# Designing a minibinder for a cyanobacterial VOC family protein

The site on this VOC family protein from Cyanophyceae poses a problem of mixed chemistry. Its strands display aliphatic and aromatic side chains alongside a glutamate, while a neighbouring loop offers serines and backbone groups. A binder has to cover the nonpolar surface while compensating any polar group it takes away from water.

Target sequence: MNPFQTPGAFSWCELITSDTSAAKVFYEGVFGWRFKEGTVTGAEYSVIEVEGREIGGISPVPASSPGMKPTWGVYVTVEDLDRTLQKVEELGGTVLLPPIPIPPASRFALIQDPQGANLAVIDHGSPVG

Starting binder, 84 residues: SFNEDREVTFSDVLDVIYSAGLSRLFLDYVEKKMKGVVDEIRRKGKKLTYRSVREELKKRAKKDKAHKFFLKVLEDYVEEQLNN

All structures and binding changes described here are computational predictions, not experimental observations.

At the start, the binder's helix 1 lies along the target loop from Pro62 to Met68, while helices 2 and 4 mainly meet the strands. Each mutant is made from, and compared with, the best design so far, called the working design.

## L27F

With L27F, the binder is predicted to hold the target more firmly. In helix 2, phenylalanine rests against the same target residues as leucine did: Ile16, Pro62 and Met68. The larger ring probably fills this nonpolar patch better. Nearby, binder Ser23 gains a hydrogen bond to target Glu14, and binder Arg24 reaches target Tyr45. This mutant becomes the working design.

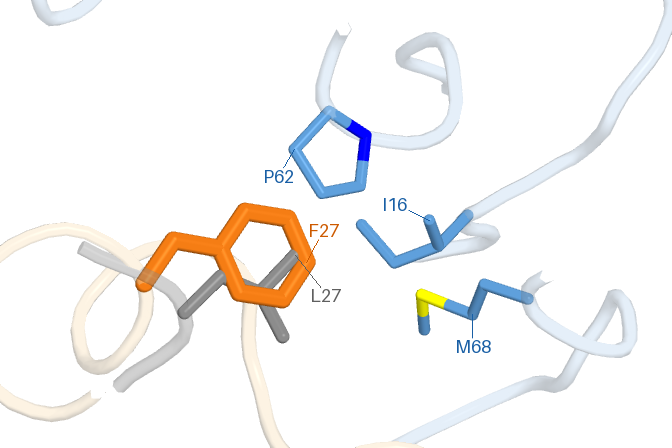
L27F beside target Ile16, Pro62 and Met68, with the old side chain gray, the new one orange and target residues blue. Only one of the repeated predictions is pictured each time, with dashes for its possible hydrogen bonds; only those that persist from model to model count as bonds in the text.

## F69Y

F69Y brings essentially no change in predicted affinity. This helix 4 ring keeps target Leu96 and Leu110, leaves Leu97 and gains a hydrogen bond to Asn118. The backbone of binder Ala20 loses its own bond to that asparagine, so gains and losses may cancel. The working design keeps Phe69.

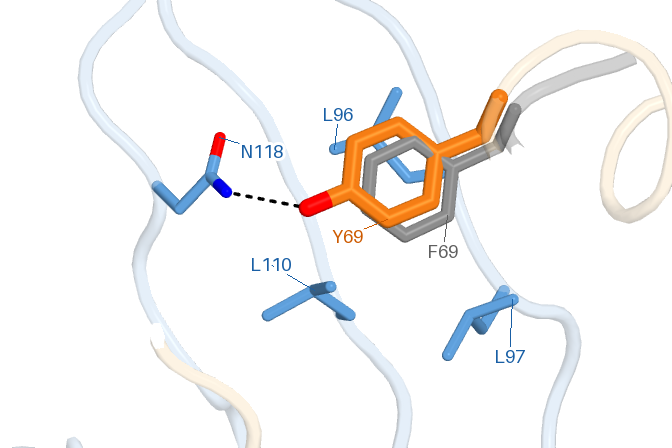
F69Y with target Leu96, Leu97, Leu110 and Asn118.

## Y29K

Y29K is modelled as destabilizing for binding. The helix 2 tyrosine lies against target Pro98 and Ile100, which lysine only grazes. Binder Ser23 also loses its hydrogen bond to target Glu14. A flexible, charged chain seems a poor substitute for a ring on this nonpolar surface, and Tyr29 stays.

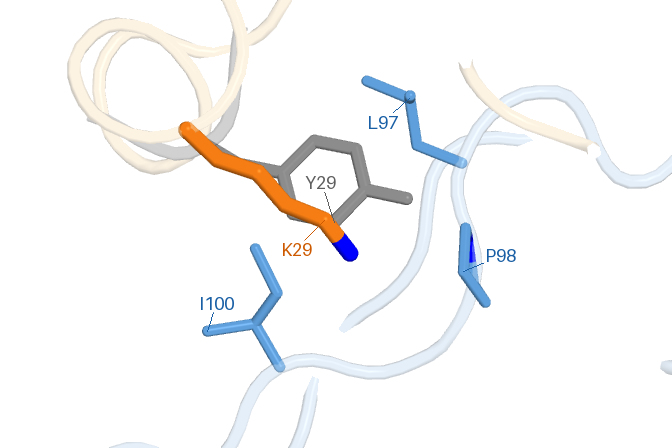
Y29K with target Leu97, Pro98 and Ile100.

## S23Q

With S23Q, the binder is expected to grip the target far more firmly. In the loop before helix 2, serine hydrogen-bonds to target Glu14 and Tyr75. Glutamine gives up those bonds and instead fits against Glu14, Gly73 and Tyr75, while binder Phe26 gains target Ala120. The longer side chain may fill more space while remaining polar enough to sit beside a carboxylate. S23Q joins L27F in the working design.

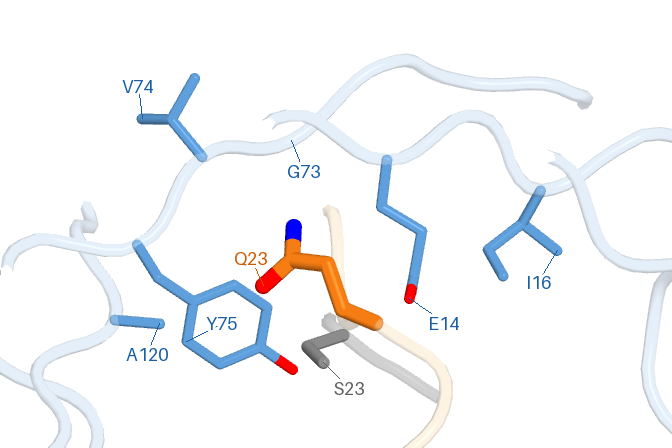
S23Q among target Glu14, Ile16, Gly73, Val74, Tyr75 and Ala120.

## D15N/A20P

D15N/A20P gives a predicted loss of affinity. In helix 1, Asn15 keeps the aspartate's hydrogen bonds to target Ser65 and the Met68 backbone, and also bonds to the Gly67 backbone. Binder Pro20 loses alanine's backbone bond to target Asn118. Proline lacks an amide hydrogen and can strain a helix, making it a plausible cause, but neither mutation is tested alone. Both are dropped.

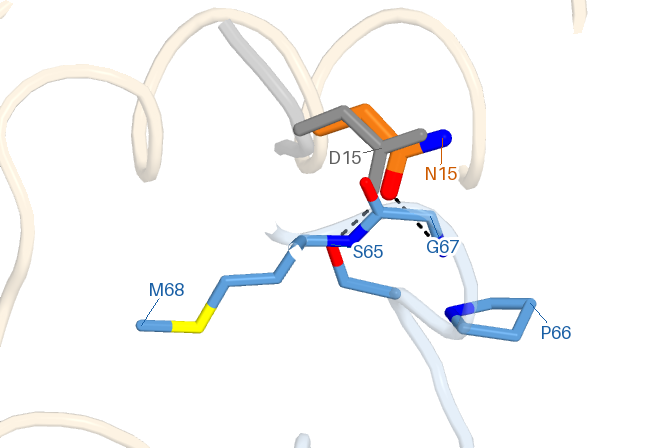
D15N beside target Ser65, Pro66, Gly67 and Met68.

## F27I

F27I is computed to be strongly destabilizing for binding. Where phenylalanine spans target Ile16, Pro62 and Met68, isoleucine reaches only Pro62. Binder Leu14 and Asp15 also lose contacts with the target loop. Since leucine also spans this patch, isoleucine's branching near the backbone may matter as well as its size. Phe27 is retained.

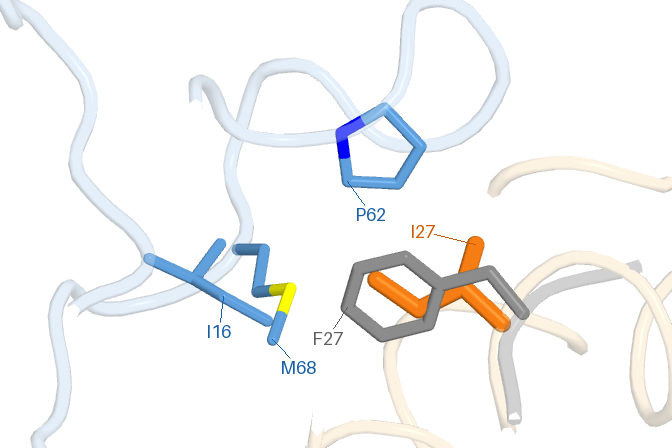
F27I with target Ile16, Pro62 and Met68.

## F69V

With F69V, the predicted hold on the target is far weaker. Phenylalanine covers target Leu96, Leu97 and Leu110, but the valine mutant cannot be placed reliably, so its contacts are unknown. Given that tyrosine is tolerated here, valine is probably too short to bridge these leucines. The mutation is discarded.

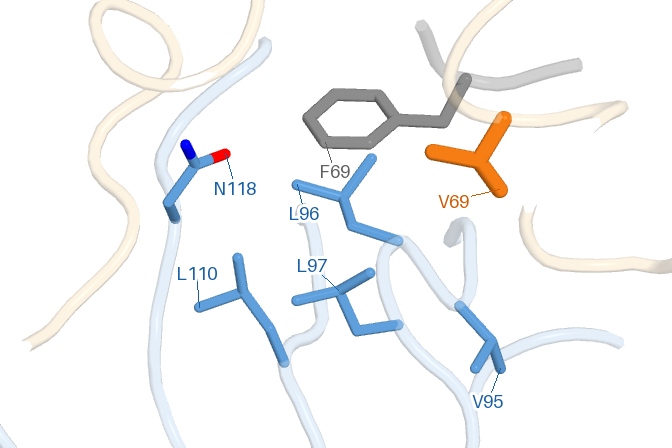
F69V with target Val95, Leu96, Leu97, Leu110 and Asn118.

## Q23W/K65F

Q23W/K65F causes a large loss of computed affinity. Tryptophan leaves target Glu14 and Tyr75 for a wider surface that includes Ile16, Trp72 and Leu110. In helix 4, Phe65 trades lysine's salt bridge with target Glu89 for contact with Pro98. Binder Asp15 loses its bond to the target Met68 backbone. The added bulk may disturb the fit, though the two effects cannot be separated. Neither mutation is kept.

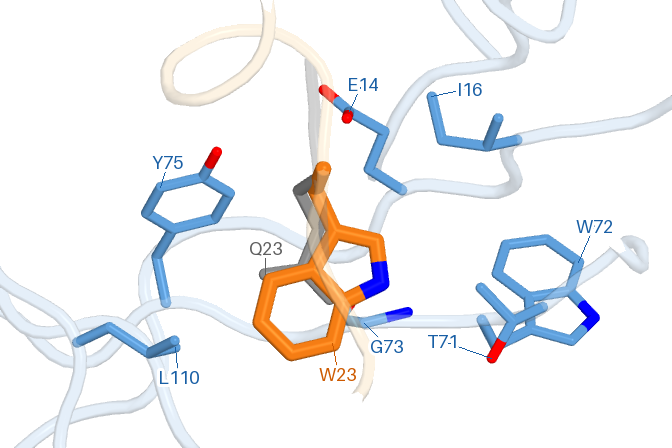
Q23W among target Glu14, Ile16, Trp72, Gly73, Tyr75 and Leu110.

## L25S

L25S is predicted to destabilize binding. The helix 2 leucine nestles among target Tyr75, Ile102 and Phe108. Serine keeps Phe108 and hydrogen-bonds to Tyr75, but no longer reaches Ile102. The new bond apparently does not repay the lost nonpolar packing, and Leu25 remains.

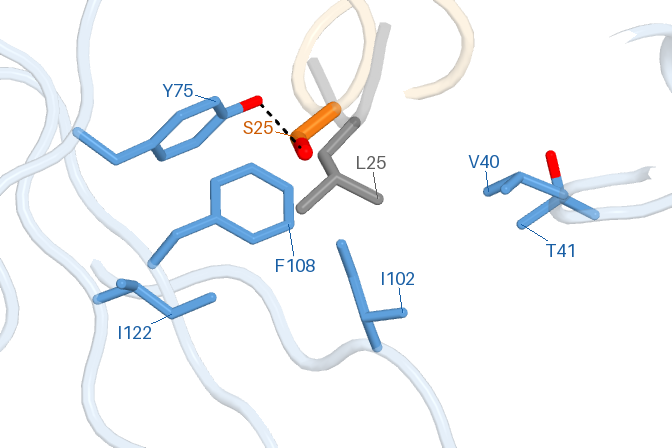
L25S with target residues including Tyr75, Ile102 and Phe108.

## D15T/K65I

With D15T/K65I, the modelled binder holds the target more firmly. Thr15 keeps a hydrogen bond to target Ser65 but lacks aspartate's contacts with Gly67 and Met68. Ile65 gives up the salt bridge to target Glu89 and settles on Val95 and Pro98, while binder Tyr29 gains target Leu97 and Pro98. Broader nonpolar packing may outweigh the lost polar contacts, although neither mutation can be credited alone. Both enter the working design.

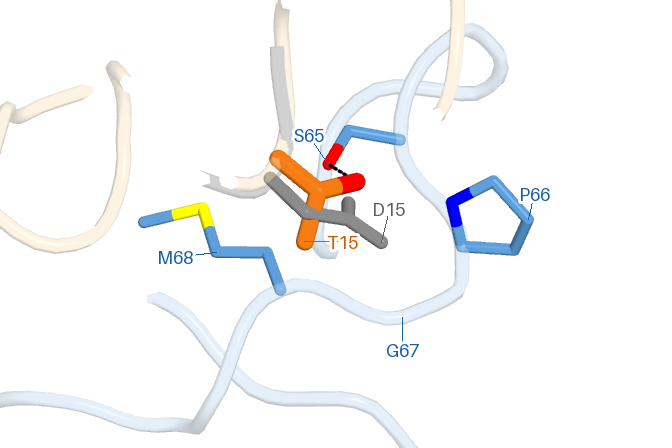
D15T beside target Ser65, Pro66, Gly67 and Met68.

## A20G/Q23M

A20G/Q23M lowers predicted affinity. Methionine meets target Glu14, Gly73 and Tyr75 just as glutamine does, and binder position 20 only brushes target Asn118 either way, so these contacts do not explain the result. Elsewhere, binder Leu25 loses target Tyr75, and binder Tyr29 loses target Leu97. Glycine may loosen helix 1, or the glutamine amide may matter. The pair is set aside.

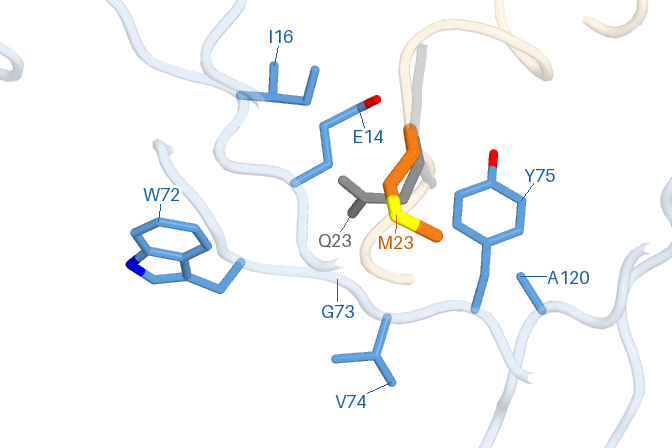
Q23M with target residues including Glu14, Gly73 and Tyr75.

## L25E/F26V

L25E/F26V is modelled as strongly destabilizing for binding. Glu25 hydrogen-bonds to target Tyr75, but loses Phe108 and brings a negative charge close to target Glu14. Next along helix 2, Val26 keeps target Leu97, Ile100 and Phe108 but loses Ala109, Leu110 and Ala120. Charge repulsion and an underfilled pocket could both contribute. The working design is unchanged.

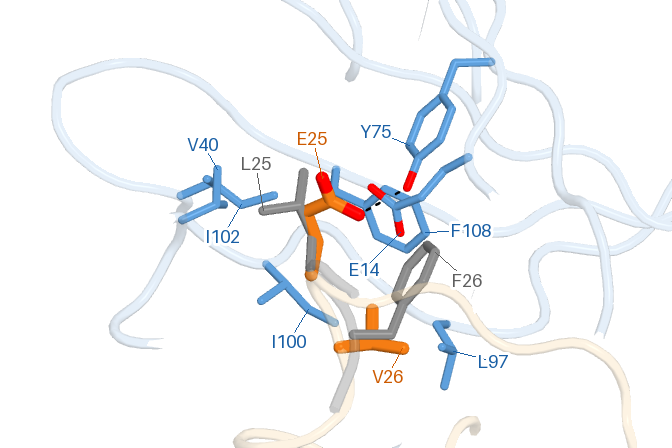
L25E/F26V with target Glu14, Tyr75, Leu97, Ile100, Ile102 and Phe108.

## F26Y

With F26Y, the binder is predicted to hold the target much less firmly. Phenylalanine occupies a target pocket lined by Leu97, Ile100, Phe108, Ala109, Leu110 and Ala120, of which tyrosine retains only the leucines. The pocket probably has neither room nor a partner for the hydroxyl, forcing the ring to shift. Phe26 stays.

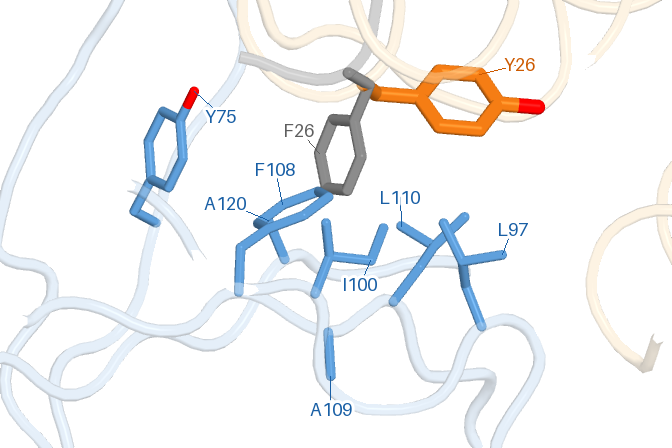
F26Y among target Leu97, Ile100, Phe108, Ala109, Leu110 and Ala120.

## F26H

For F26H, the predicted outcome is a loss of affinity. Histidine keeps target Leu97, Phe108 and Leu110 but misses Ile100, Ala109 and Ala120. Its smaller, polar ring may fit more easily than tyrosine while still matching the nonpolar lining poorly. It is not carried forward.

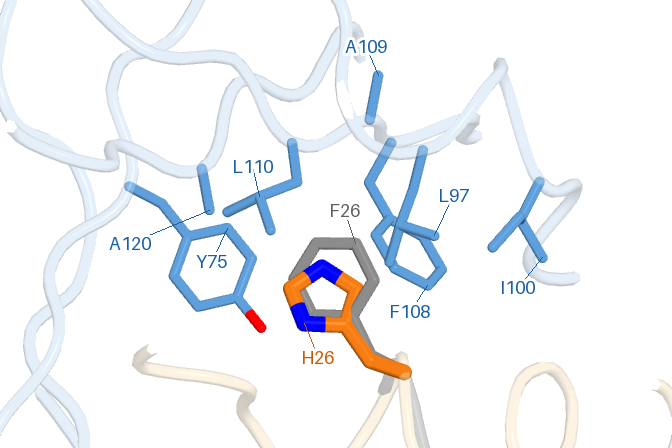
F26H among target Leu97, Ile100, Phe108, Ala109, Leu110 and Ala120.

## L14E/F27G

L14E/F27G is expected to destabilize binding severely. In the working design, Leu14 of helix 1 merely skims target Ser64 and Ser65, whereas Phe27 covers target Ile16, Pro62 and Met68. The mutant yields no trustworthy arrangement of the complex. Removing the ring is a likely cause in light of F27I, but the new charge may also contribute. Both mutations are dropped.

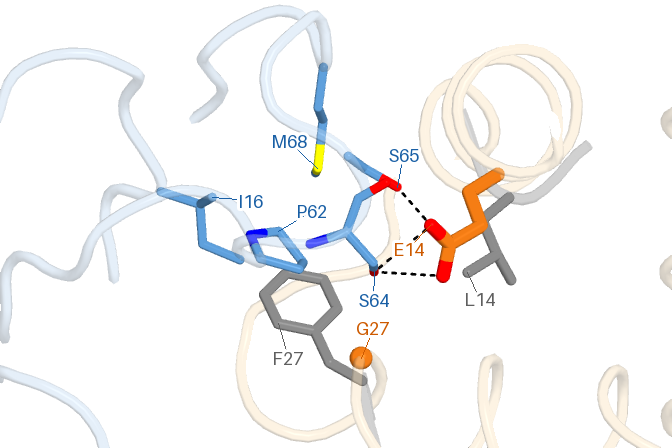
L14E/F27G with target Ile16, Pro62, Ser64, Ser65 and Met68.

## Q23H/F69L

With Q23H/F69L, the computed hold on the target is far weaker. His23 leaves target Glu14, gaining Ala120 and a hydrogen bond to the Val74 backbone. Leu69 keeps target Leu96 but loses Leu97 and Leu110. Binder Phe26 also loses part of its pocket, suggesting a wider shift. The result agrees with a preference for a ring at binder position 69, without isolating it. Neither mutation is adopted.

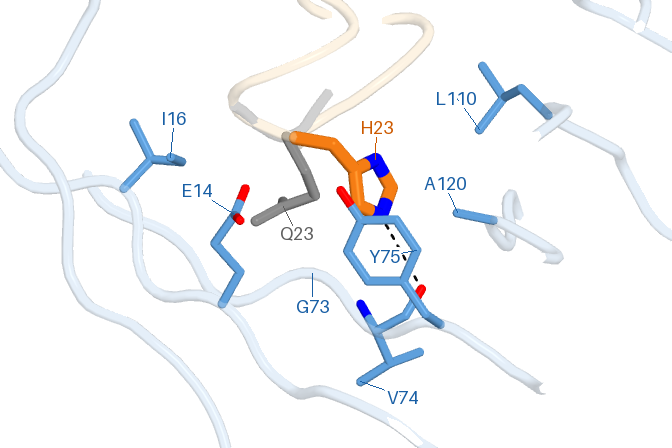
Q23H with target residues including Glu14, Gly73, Val74, Tyr75 and Ala120.

## F26D

F26D gives a large loss of predicted affinity. No dependable bound structure emerges, so new contacts cannot be assigned. Aspartate would put a short, charged side chain into the nonpolar pocket that phenylalanine fills, presumably at a high cost in lost hydration. The working design keeps Phe26.

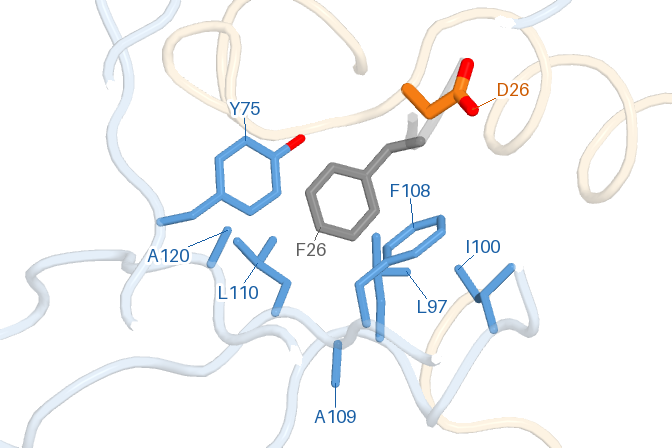
F26D laid onto the earlier design's pose, with target Leu97, Ile100, Phe108, Ala109, Leu110 and Ala120.

## The final design and what the target wants

The best design carries D15T/S23Q/L27F/K65I and is predicted to bind far better than the starting binder.

Final sequence: SFNEDREVTFSDVLTVIYSAGLQRLFFDYVEKKMKGVVDEIRRKGKKLTYRSVREELKKRAKKDIAHKFFLKVLEDYVEEQLNN

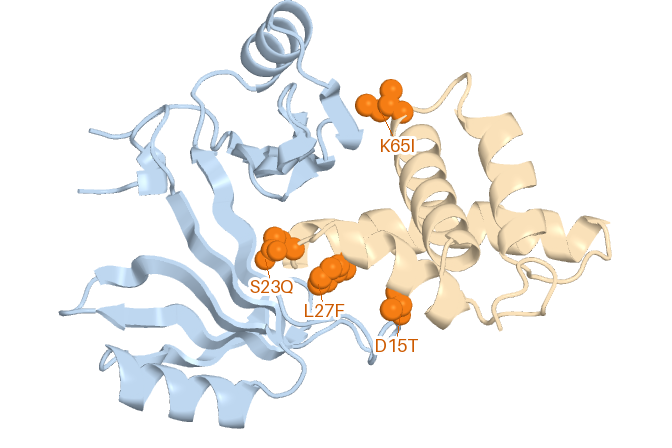
The final complex, with the target pale blue, the binder pale orange and side chains that differ from the start as orange spheres.

The predictions favor a nonpolar face on binder helix 2. Phe26 fills the pocket around target Leu97, Phe108 and Leu110, and outperforms every replacement tried. At binder position 27, facing target Ile16, Pro62 and Met68, phenylalanine does better than leucine and much better than isoleucine. Binder Leu25 and Tyr29 extend this face, and position 69 on helix 4 favors an aromatic ring, either phenylalanine or tyrosine.

Beside target Glu14 and Tyr75, glutamine is the favored residue at binder position 23, although tryptophan, methionine and histidine are tested only alongside other mutations. Binder Thr15 and Ile65 are favored as a pair, so the starting salt bridge appears dispensable.

The predictions argue against shrinking the aromatic anchors, putting polar or charged groups on the nonpolar patches and, more tentatively, placing an acid near target Glu14 or proline or glycine at binder position 20. Overall, they favor preserving close nonpolar packing over trading it for a new hydrogen bond.